Nanobody variants against a DUF302 domain-containing protein

Target, a DUF302 domain-containing protein: MNLRTRHLQVFGVIDHAAAARTAGLTMLFETVIVFGNPAVGTALMLADPRIGYDLPMRMLVRALPTGGSEIVYRDPMTLASEYDLADVVPVLEKLSSLLLDIADGIR

Starting nanobody binder, numbered sequentially: QVKLEESGGGSVQAGGSLRLSCAASGHISSIRIMGWFRQVPGKEREGVARIESDSGYPWYADSVRDRFTISQDNAKNTVYLQMNSLKLEDTAIYYCTLYPIEGGYILLRKRVWGQGTQVTVSS

Predicted complex (target, then binder):
Amino acid sequence: MNLRTRHLQVFGVIDHAAAARTAGLTMLFETVIVFGNPAVGTALMLADPRIGYDLPMRMLVRALPTGGSEIVYRDPMTLASEYDLADVVPVLEKLSSLLLDIADGIR
Amino acid sequence: QVKLEESGGGSVQAGGSLRLSCAASGHISSIRIMGWFRQVPGKEREGVARIESDSGYPWYADSVRDRFTISQDNAKNTVYLQMNSLKLEDTAIYYCTLYPIEGGYILLRKRVWGQGTQVTVSS
Repeated sequence: MNLRTRHLQVFGVIDHAAAARTAGLTMLFETVIVFGNPAVGTALMLADPRIGYDLPMRMLVRALPTGGSEIVYRDPMTLASEYDLADVVPVLEKLSSLLLDIADGIR
Repeated sequence: QVKLEESGGGSVQAGGSLRLSCAASGHISSIRIMGWFRQVPGKEREGVARIESDSGYPWYADSVRDRFTISQDNAKNTVYLQMNSLKLEDTAIYYCTLYPIEGGYILLRKRVWGQGTQVTVSS
């Protein structure tokens, strides 16, 4: 996974389809990858400690009913409207660019 | 839906400059990122430069940093790529791309590609 070459740590993988199966239910593949760079996360939390609720970043990979897959992630710049991050906007912009690189690399 | 129209490609001698333009039209709800990829025949497309629509924050591939400048005119939903000090290895088809935002999310399946414009650098 390209995450390690970008100094990213995978904190977890949430396999929703597998979880559904343990409950006796069936759903299409849907998996959340939870990852981050502790230095980036710390910089954001030092600016506004409440943002720890929305960190680390997550990326959704899911199967489409029509075939193929979709990659979805939340734009980190939306966090600037919810938290006091004015002094660290460049960190959010770098994070936004990094997420796009990762998403484009998964394909 | 959304269409991208590239222009400004062509032939130039090494050391020269070109300026690419890409205008977005159609049903544009919200543009989050516009940018450029390039492709040499037989190789995969590679990212060149991107710009975030609201902030103007740019990103550049290492191979083009300090030689290329991306900019935008949000009133026209247009981005530009100023390519200076062009090298033979910059020869490629350059594709404009656009990433819309929906409900605060980037969905990769919604990414839009242009048809590409050829850039040829000769010695």

All structures and binding outcomes here are computed rather than measured.

1. How would you characterise the binding outcome of I106W, in the binder's CDR3? Result: Greatly impaired predicted binding. I106 lies against target Y73 and shares a backbone hydrogen bond with it. Tryptophan may be too bulky here, but the variant cannot be placed reliably on the target, so contacts cannot confirm this. The starting design remains the parent sequence.

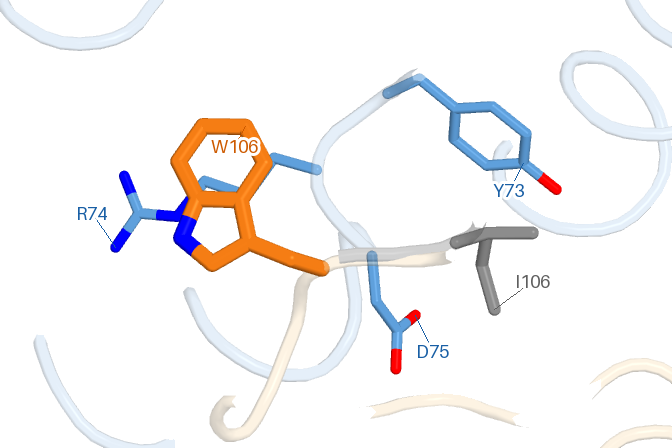
I106W overlaid on the parent's pose, with the old side chain gray, the new one orange, and target Y73, R74 and D75 blue. The close-ups each come from a single predicted structure, whose polar contacts are dashed; the text counts only contacts that most of the models share.

2. After R32K+L108F, in CDR1 and CDR3, does binding go down? Result: Yes, predicted binding goes down. R32 forms a salt bridge with target D75 and a hydrogen bond with S96, whereas the shorter lysine makes no lasting contact. F108 keeps the backbone bond to target I71 but trades Y73 for D104. Either replacement could be responsible, and neither is kept.

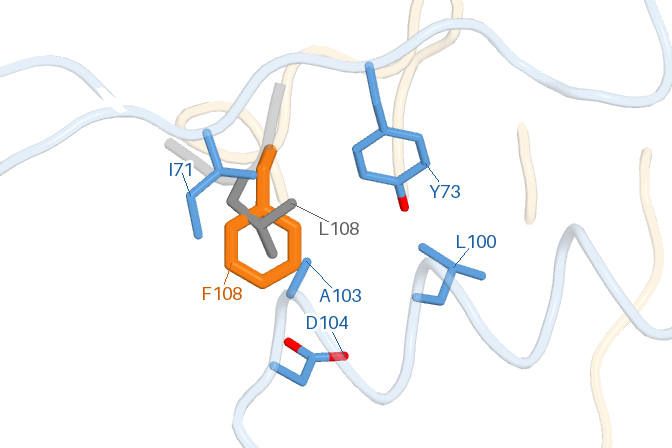
L108F beside target I71, Y73, L100, A103 and D104.

3. Which tag fits the CDR3 variant L107Y: better, worse or tie? Result: Better, as modelled. Both side chains rest on target V72, and binder Y105 now also reaches target Y73. The aromatic ring may help seat the loop along this strand. L107Y enters the parent sequence.

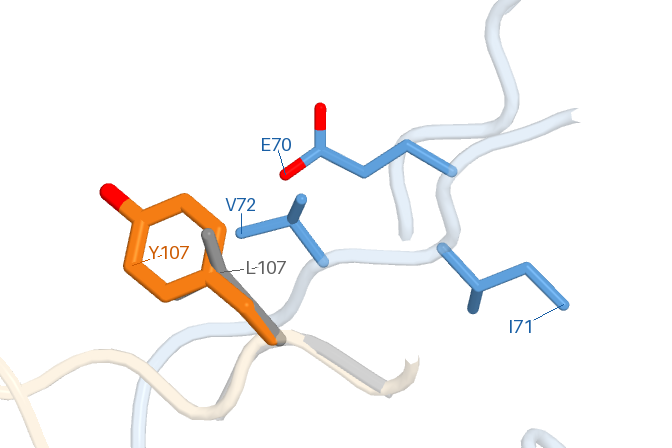
L107Y beside target E70, I71 and V72.

4. Can you tell me whether Y57D+R109Y, in CDR2 and CDR3, damages the interface? Result: Yes, binding is predicted to suffer. Y57 lies against target E93 and K94, while aspartate brings a like charge near E93. Y109 preserves packing on target L64 and E70 but loses the E70 salt bridge, and binder R32 lets go of target D75 and S96. These possible costs cannot be separated, and the pair is dropped.

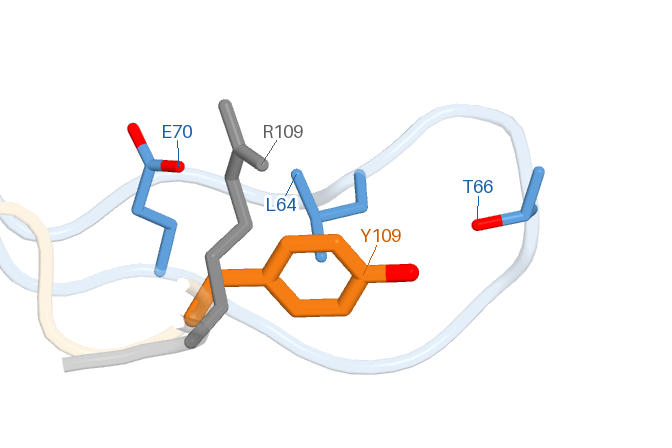
R109Y beside target L64, T66 and E70.

5. Does the CDR3 variant I106F bind less well than the parent sequence? Result: Yes, less well in the prediction. F106 retains both contacts with target Y73 and adds D75, but binder R32 loses its packing on D75 and its bond to target S96. Together with I106W, this suggests that large rings crowd this spot. Isoleucine stays.

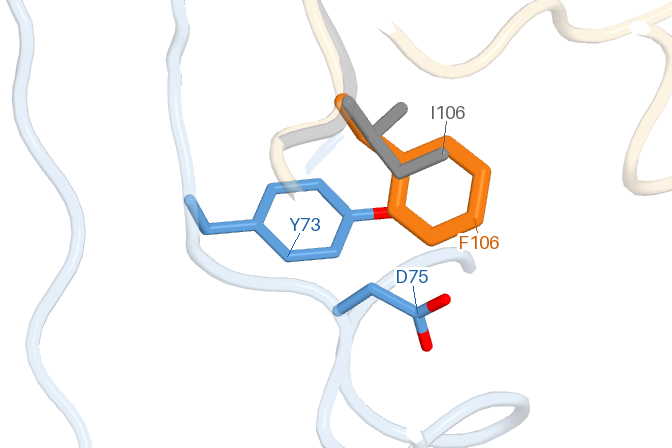
I106F beside target Y73 and D75.

6. Is Y105S, in CDR3, something I'd regret ordering? Result: Not really; predicted binding is about the same. Tyrosine covers target V72, Y73 and R74, which serine only grazes, so the ring's packing appears dispensable. The parent sequence keeps Y105.

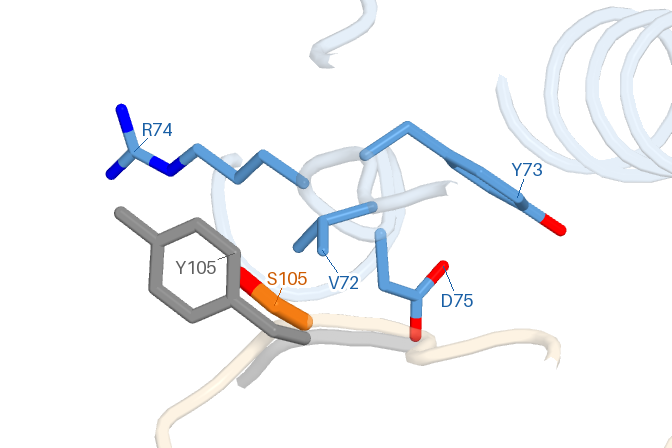
Y105S beside target V72, Y73, R74 and D75.

7. How would you describe the binding outcome of Y105F? Result: Essentially unchanged predicted binding. Phenylalanine covers the same three target residues, suggesting that the tyrosine hydroxyl adds little. The replacement is not adopted.

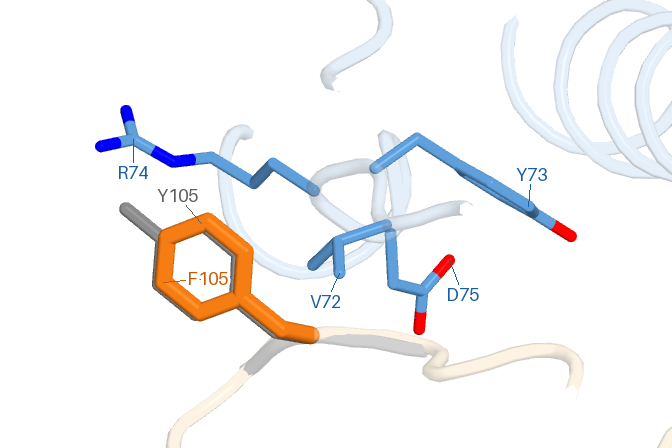
Y105F beside target V72, Y73, R74 and D75.

8. May I ask whether binding falls after Y57N+L108Y, in CDR2 and CDR3? Result: Yes, computed binding falls. N57 gains a hydrogen bond to target E93 but gives up K94, while Y108 gains one to target D104 but gives up Y73. Binder R32 again releases target D75 and S96. The new bonds apparently do not repay the losses, though neither replacement can be singled out. Both are discarded.

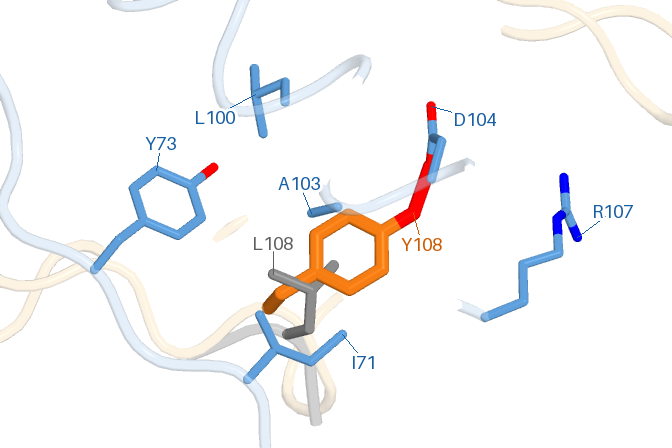
L108Y beside target I71, Y73, L100, A103, D104 and R107.

9. Is the CDR3 variant Y99V better, worse or a tie? Result: A predicted tie. Y99 contacts L100 and D104 on a target helix and hydrogen-bonds to D104, whereas valine merely brushes L100. The contacts do not explain why this loss is tolerated. Y99 is retained.

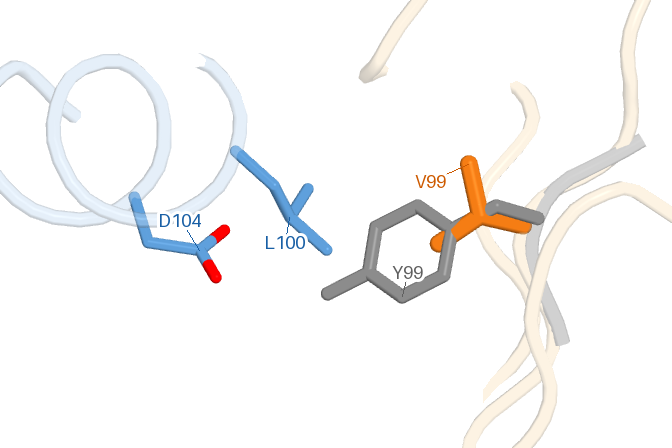
Y99V beside target L100 and D104.

10. Could you tell me whether E52F, in CDR2, harms the interface? Result: No, it is predicted to benefit binding. E52 hydrogen-bonds to target S96 but holds a negative charge near target E93. Phenylalanine instead lies against E93, S96 and S97 on that helix, and binder R32 gains a salt bridge to E93. Relief of repulsion and added packing are both plausible causes. E52F joins the parent sequence.

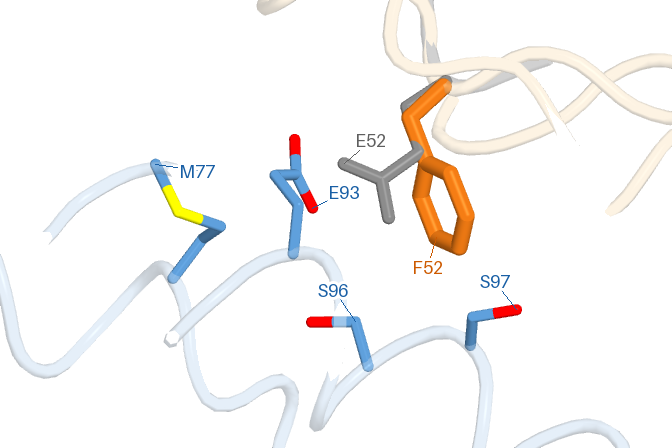
E52F beside target M77, E93, S96 and S97.

11. Does the CDR1 variant R32E bind less well than the parent sequence? Result: Yes, it is expected to bind less well. R32 forms salt bridges with target D75 and E93, touches M77 and bonds to S96. Glutamate keeps none of these contacts, probably because the acidic patch repels it. R32 stays.

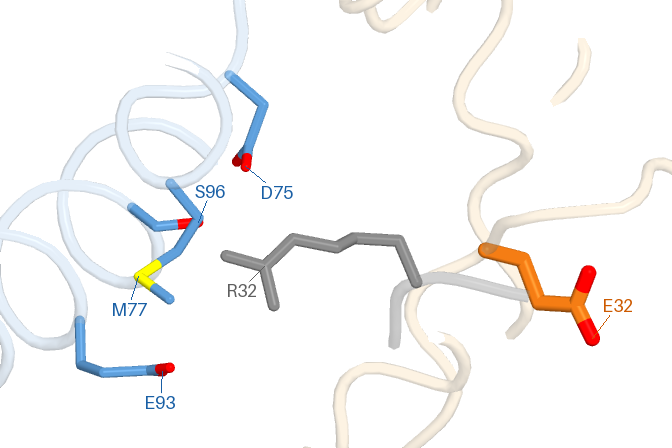
R32E beside target D75, M77, E93 and S96.

12. Would I regret ordering R109S, in CDR3? Result: Not really; modelled binding holds about level. In this parent sequence, R109 leans on target L64 and E70 without a salt bridge. Serine hydrogen-bonds to E70 through both backbone and side chain, which may offset the lost packing. It is not carried forward.

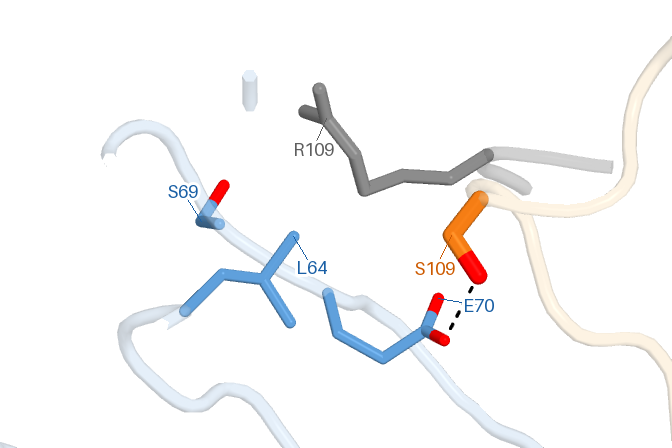
R109S beside target L64, S69 and E70.

13. How would you characterise the binding outcome of F52R+L108M, in CDR2 and CDR3? Result: Improved predicted binding. Where F52 offers only packing, R52 forms salt bridges with target D75 and E93, touches M77 and bonds to S96, while binder R32 gives up D75 and M77. M108 keeps leucine's contacts with target I71, A103 and D104 and adds L100. Charge pairing and a flexible hydrophobic side chain may both help, but their shares are unknown. Both replacements enter the parent sequence.

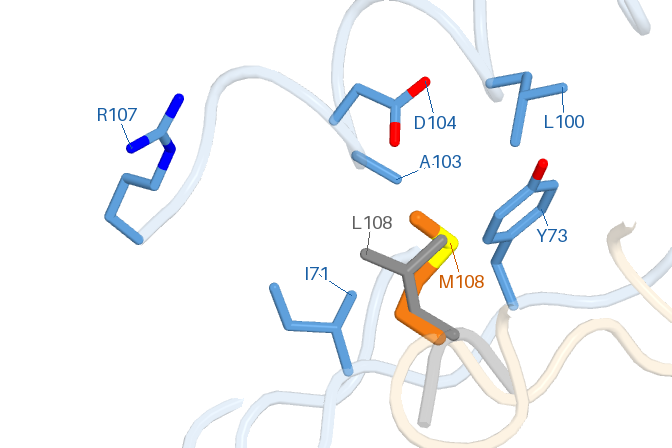
L108M beside target I71, Y73, L100, A103, D104 and R107.

14. After R50G, in CDR2, does binding go down? Result: No, it stays roughly level in the prediction. R50 bonds to the backbone of target S97 and rests on L100, while glycine has no persistent contact. Binder W59 now reaches target L100, possibly compensating. The parent sequence keeps R50.

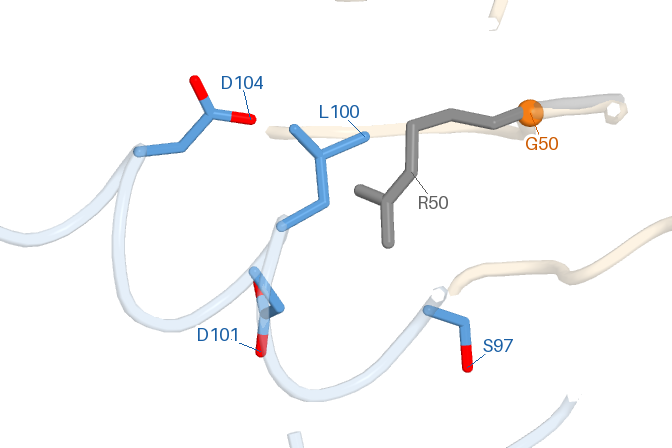
R50G beside target S97, L100, D101 and D104.

15. Which tag fits R109S on the current parent sequence: better, worse or tie? Result: Tie, as computed. Packing against target L64 and E70 again gives way to hydrogen bonds with E70, apparently an even exchange. R109 remains.

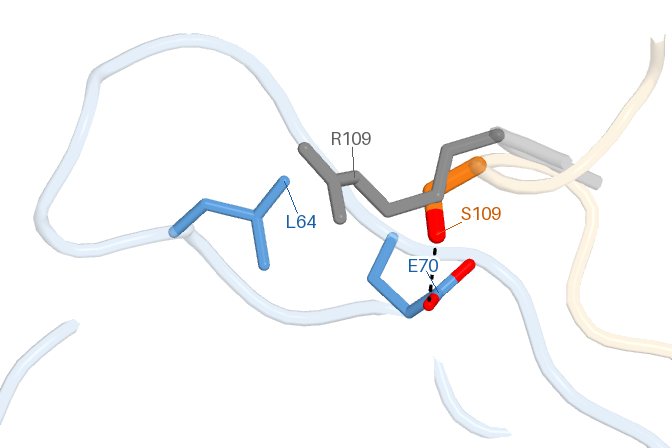
R109S beside target L64 and E70.

16. Would you be able to say whether Y107H, in CDR3, damages the interface? Result: No, binding is predicted to hold. Histidine sits on target V72 as tyrosine does, so a smaller ring seems sufficient. Binder R45 comes near the like-charged target R107 without evident cost. Tyrosine is kept.

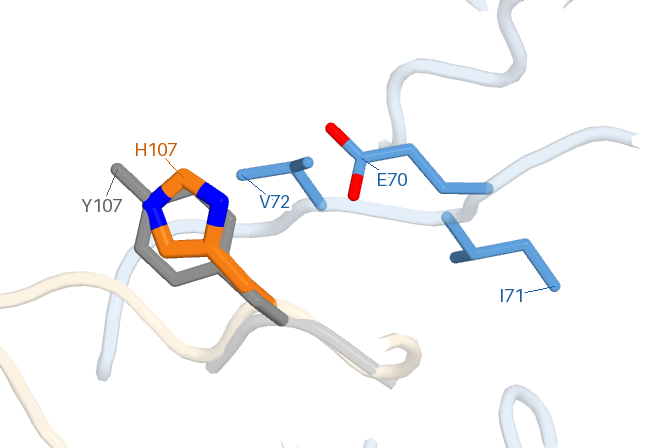
Y107H beside target E70, I71 and V72.

17. Does the CDR3 variant Y99K+M108V bind less well than the parent sequence? Result: Yes, predicted binding is weaker. K99 exchanges tyrosine's packing and hydrogen bond for a salt bridge to target D104. V108 holds target I71 and A103 and gains Y73, but loses L100 and D104. Thinner coverage of the helix may be the cause, although neither replacement is tested alone. The pair is dropped.

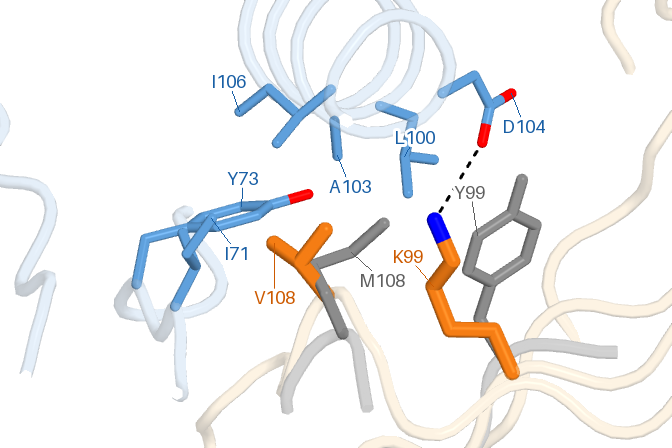
Y99K+M108V beside target I71, Y73, L100, A103 and D104.

The best design overall carries E52R+L107Y+L108M and is predicted to bind far better than the start, with a confidently modelled interface.

Final sequence: QVKLEESGGGSVQAGGSLRLSCAASGHISSIRIMGWFRQVPGKEREGVARIRSDSGYPWYADSVRDRFTISQDNAKNTVYLQMNSLKLEDTAIYYCTLYPIEGGYIYMRKRVWGQGTQVTVSS

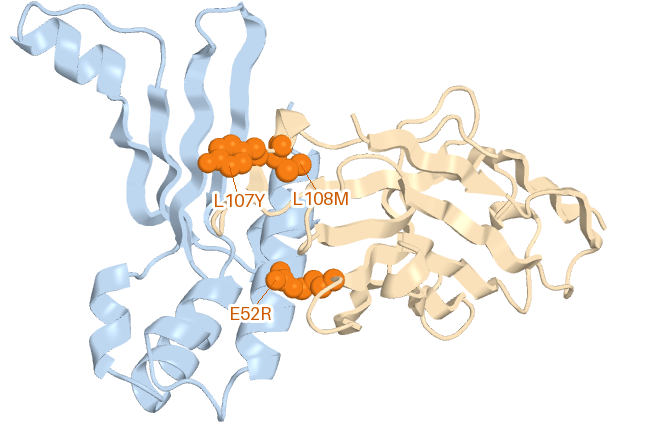
The final complex, with the target pale blue, the binder pale orange, and side chains that differ from the start as orange spheres.

The predictions favor a binder whose CDR3 pairs with the target's strand, using backbone hydrogen bonds from positions 104, 106 and 108 to target D75, Y73 and I71. They favor isoleucine at 106 and a ring, tyrosine or histidine, at 107 over target V72. Methionine at 108 spans the strand and helix, although its gain is seen only together with R52.

The target's acidic D75 and E93 appear best served by arginine at binder positions 32 and 52, and even neutral phenylalanine at 52 outperforms glutamate. Binder positions 50, 99, 105 and 109 each tolerate a smaller side chain when changed individually.

The predictions argue against acidic residues at 32 and 52 and bulky rings at 106. Less certainly, because the evidence comes from paired replacements, they also discourage aromatics or valine at 108, lysine at 32 or 99, and exchanging Y57 for a small polar or acidic residue.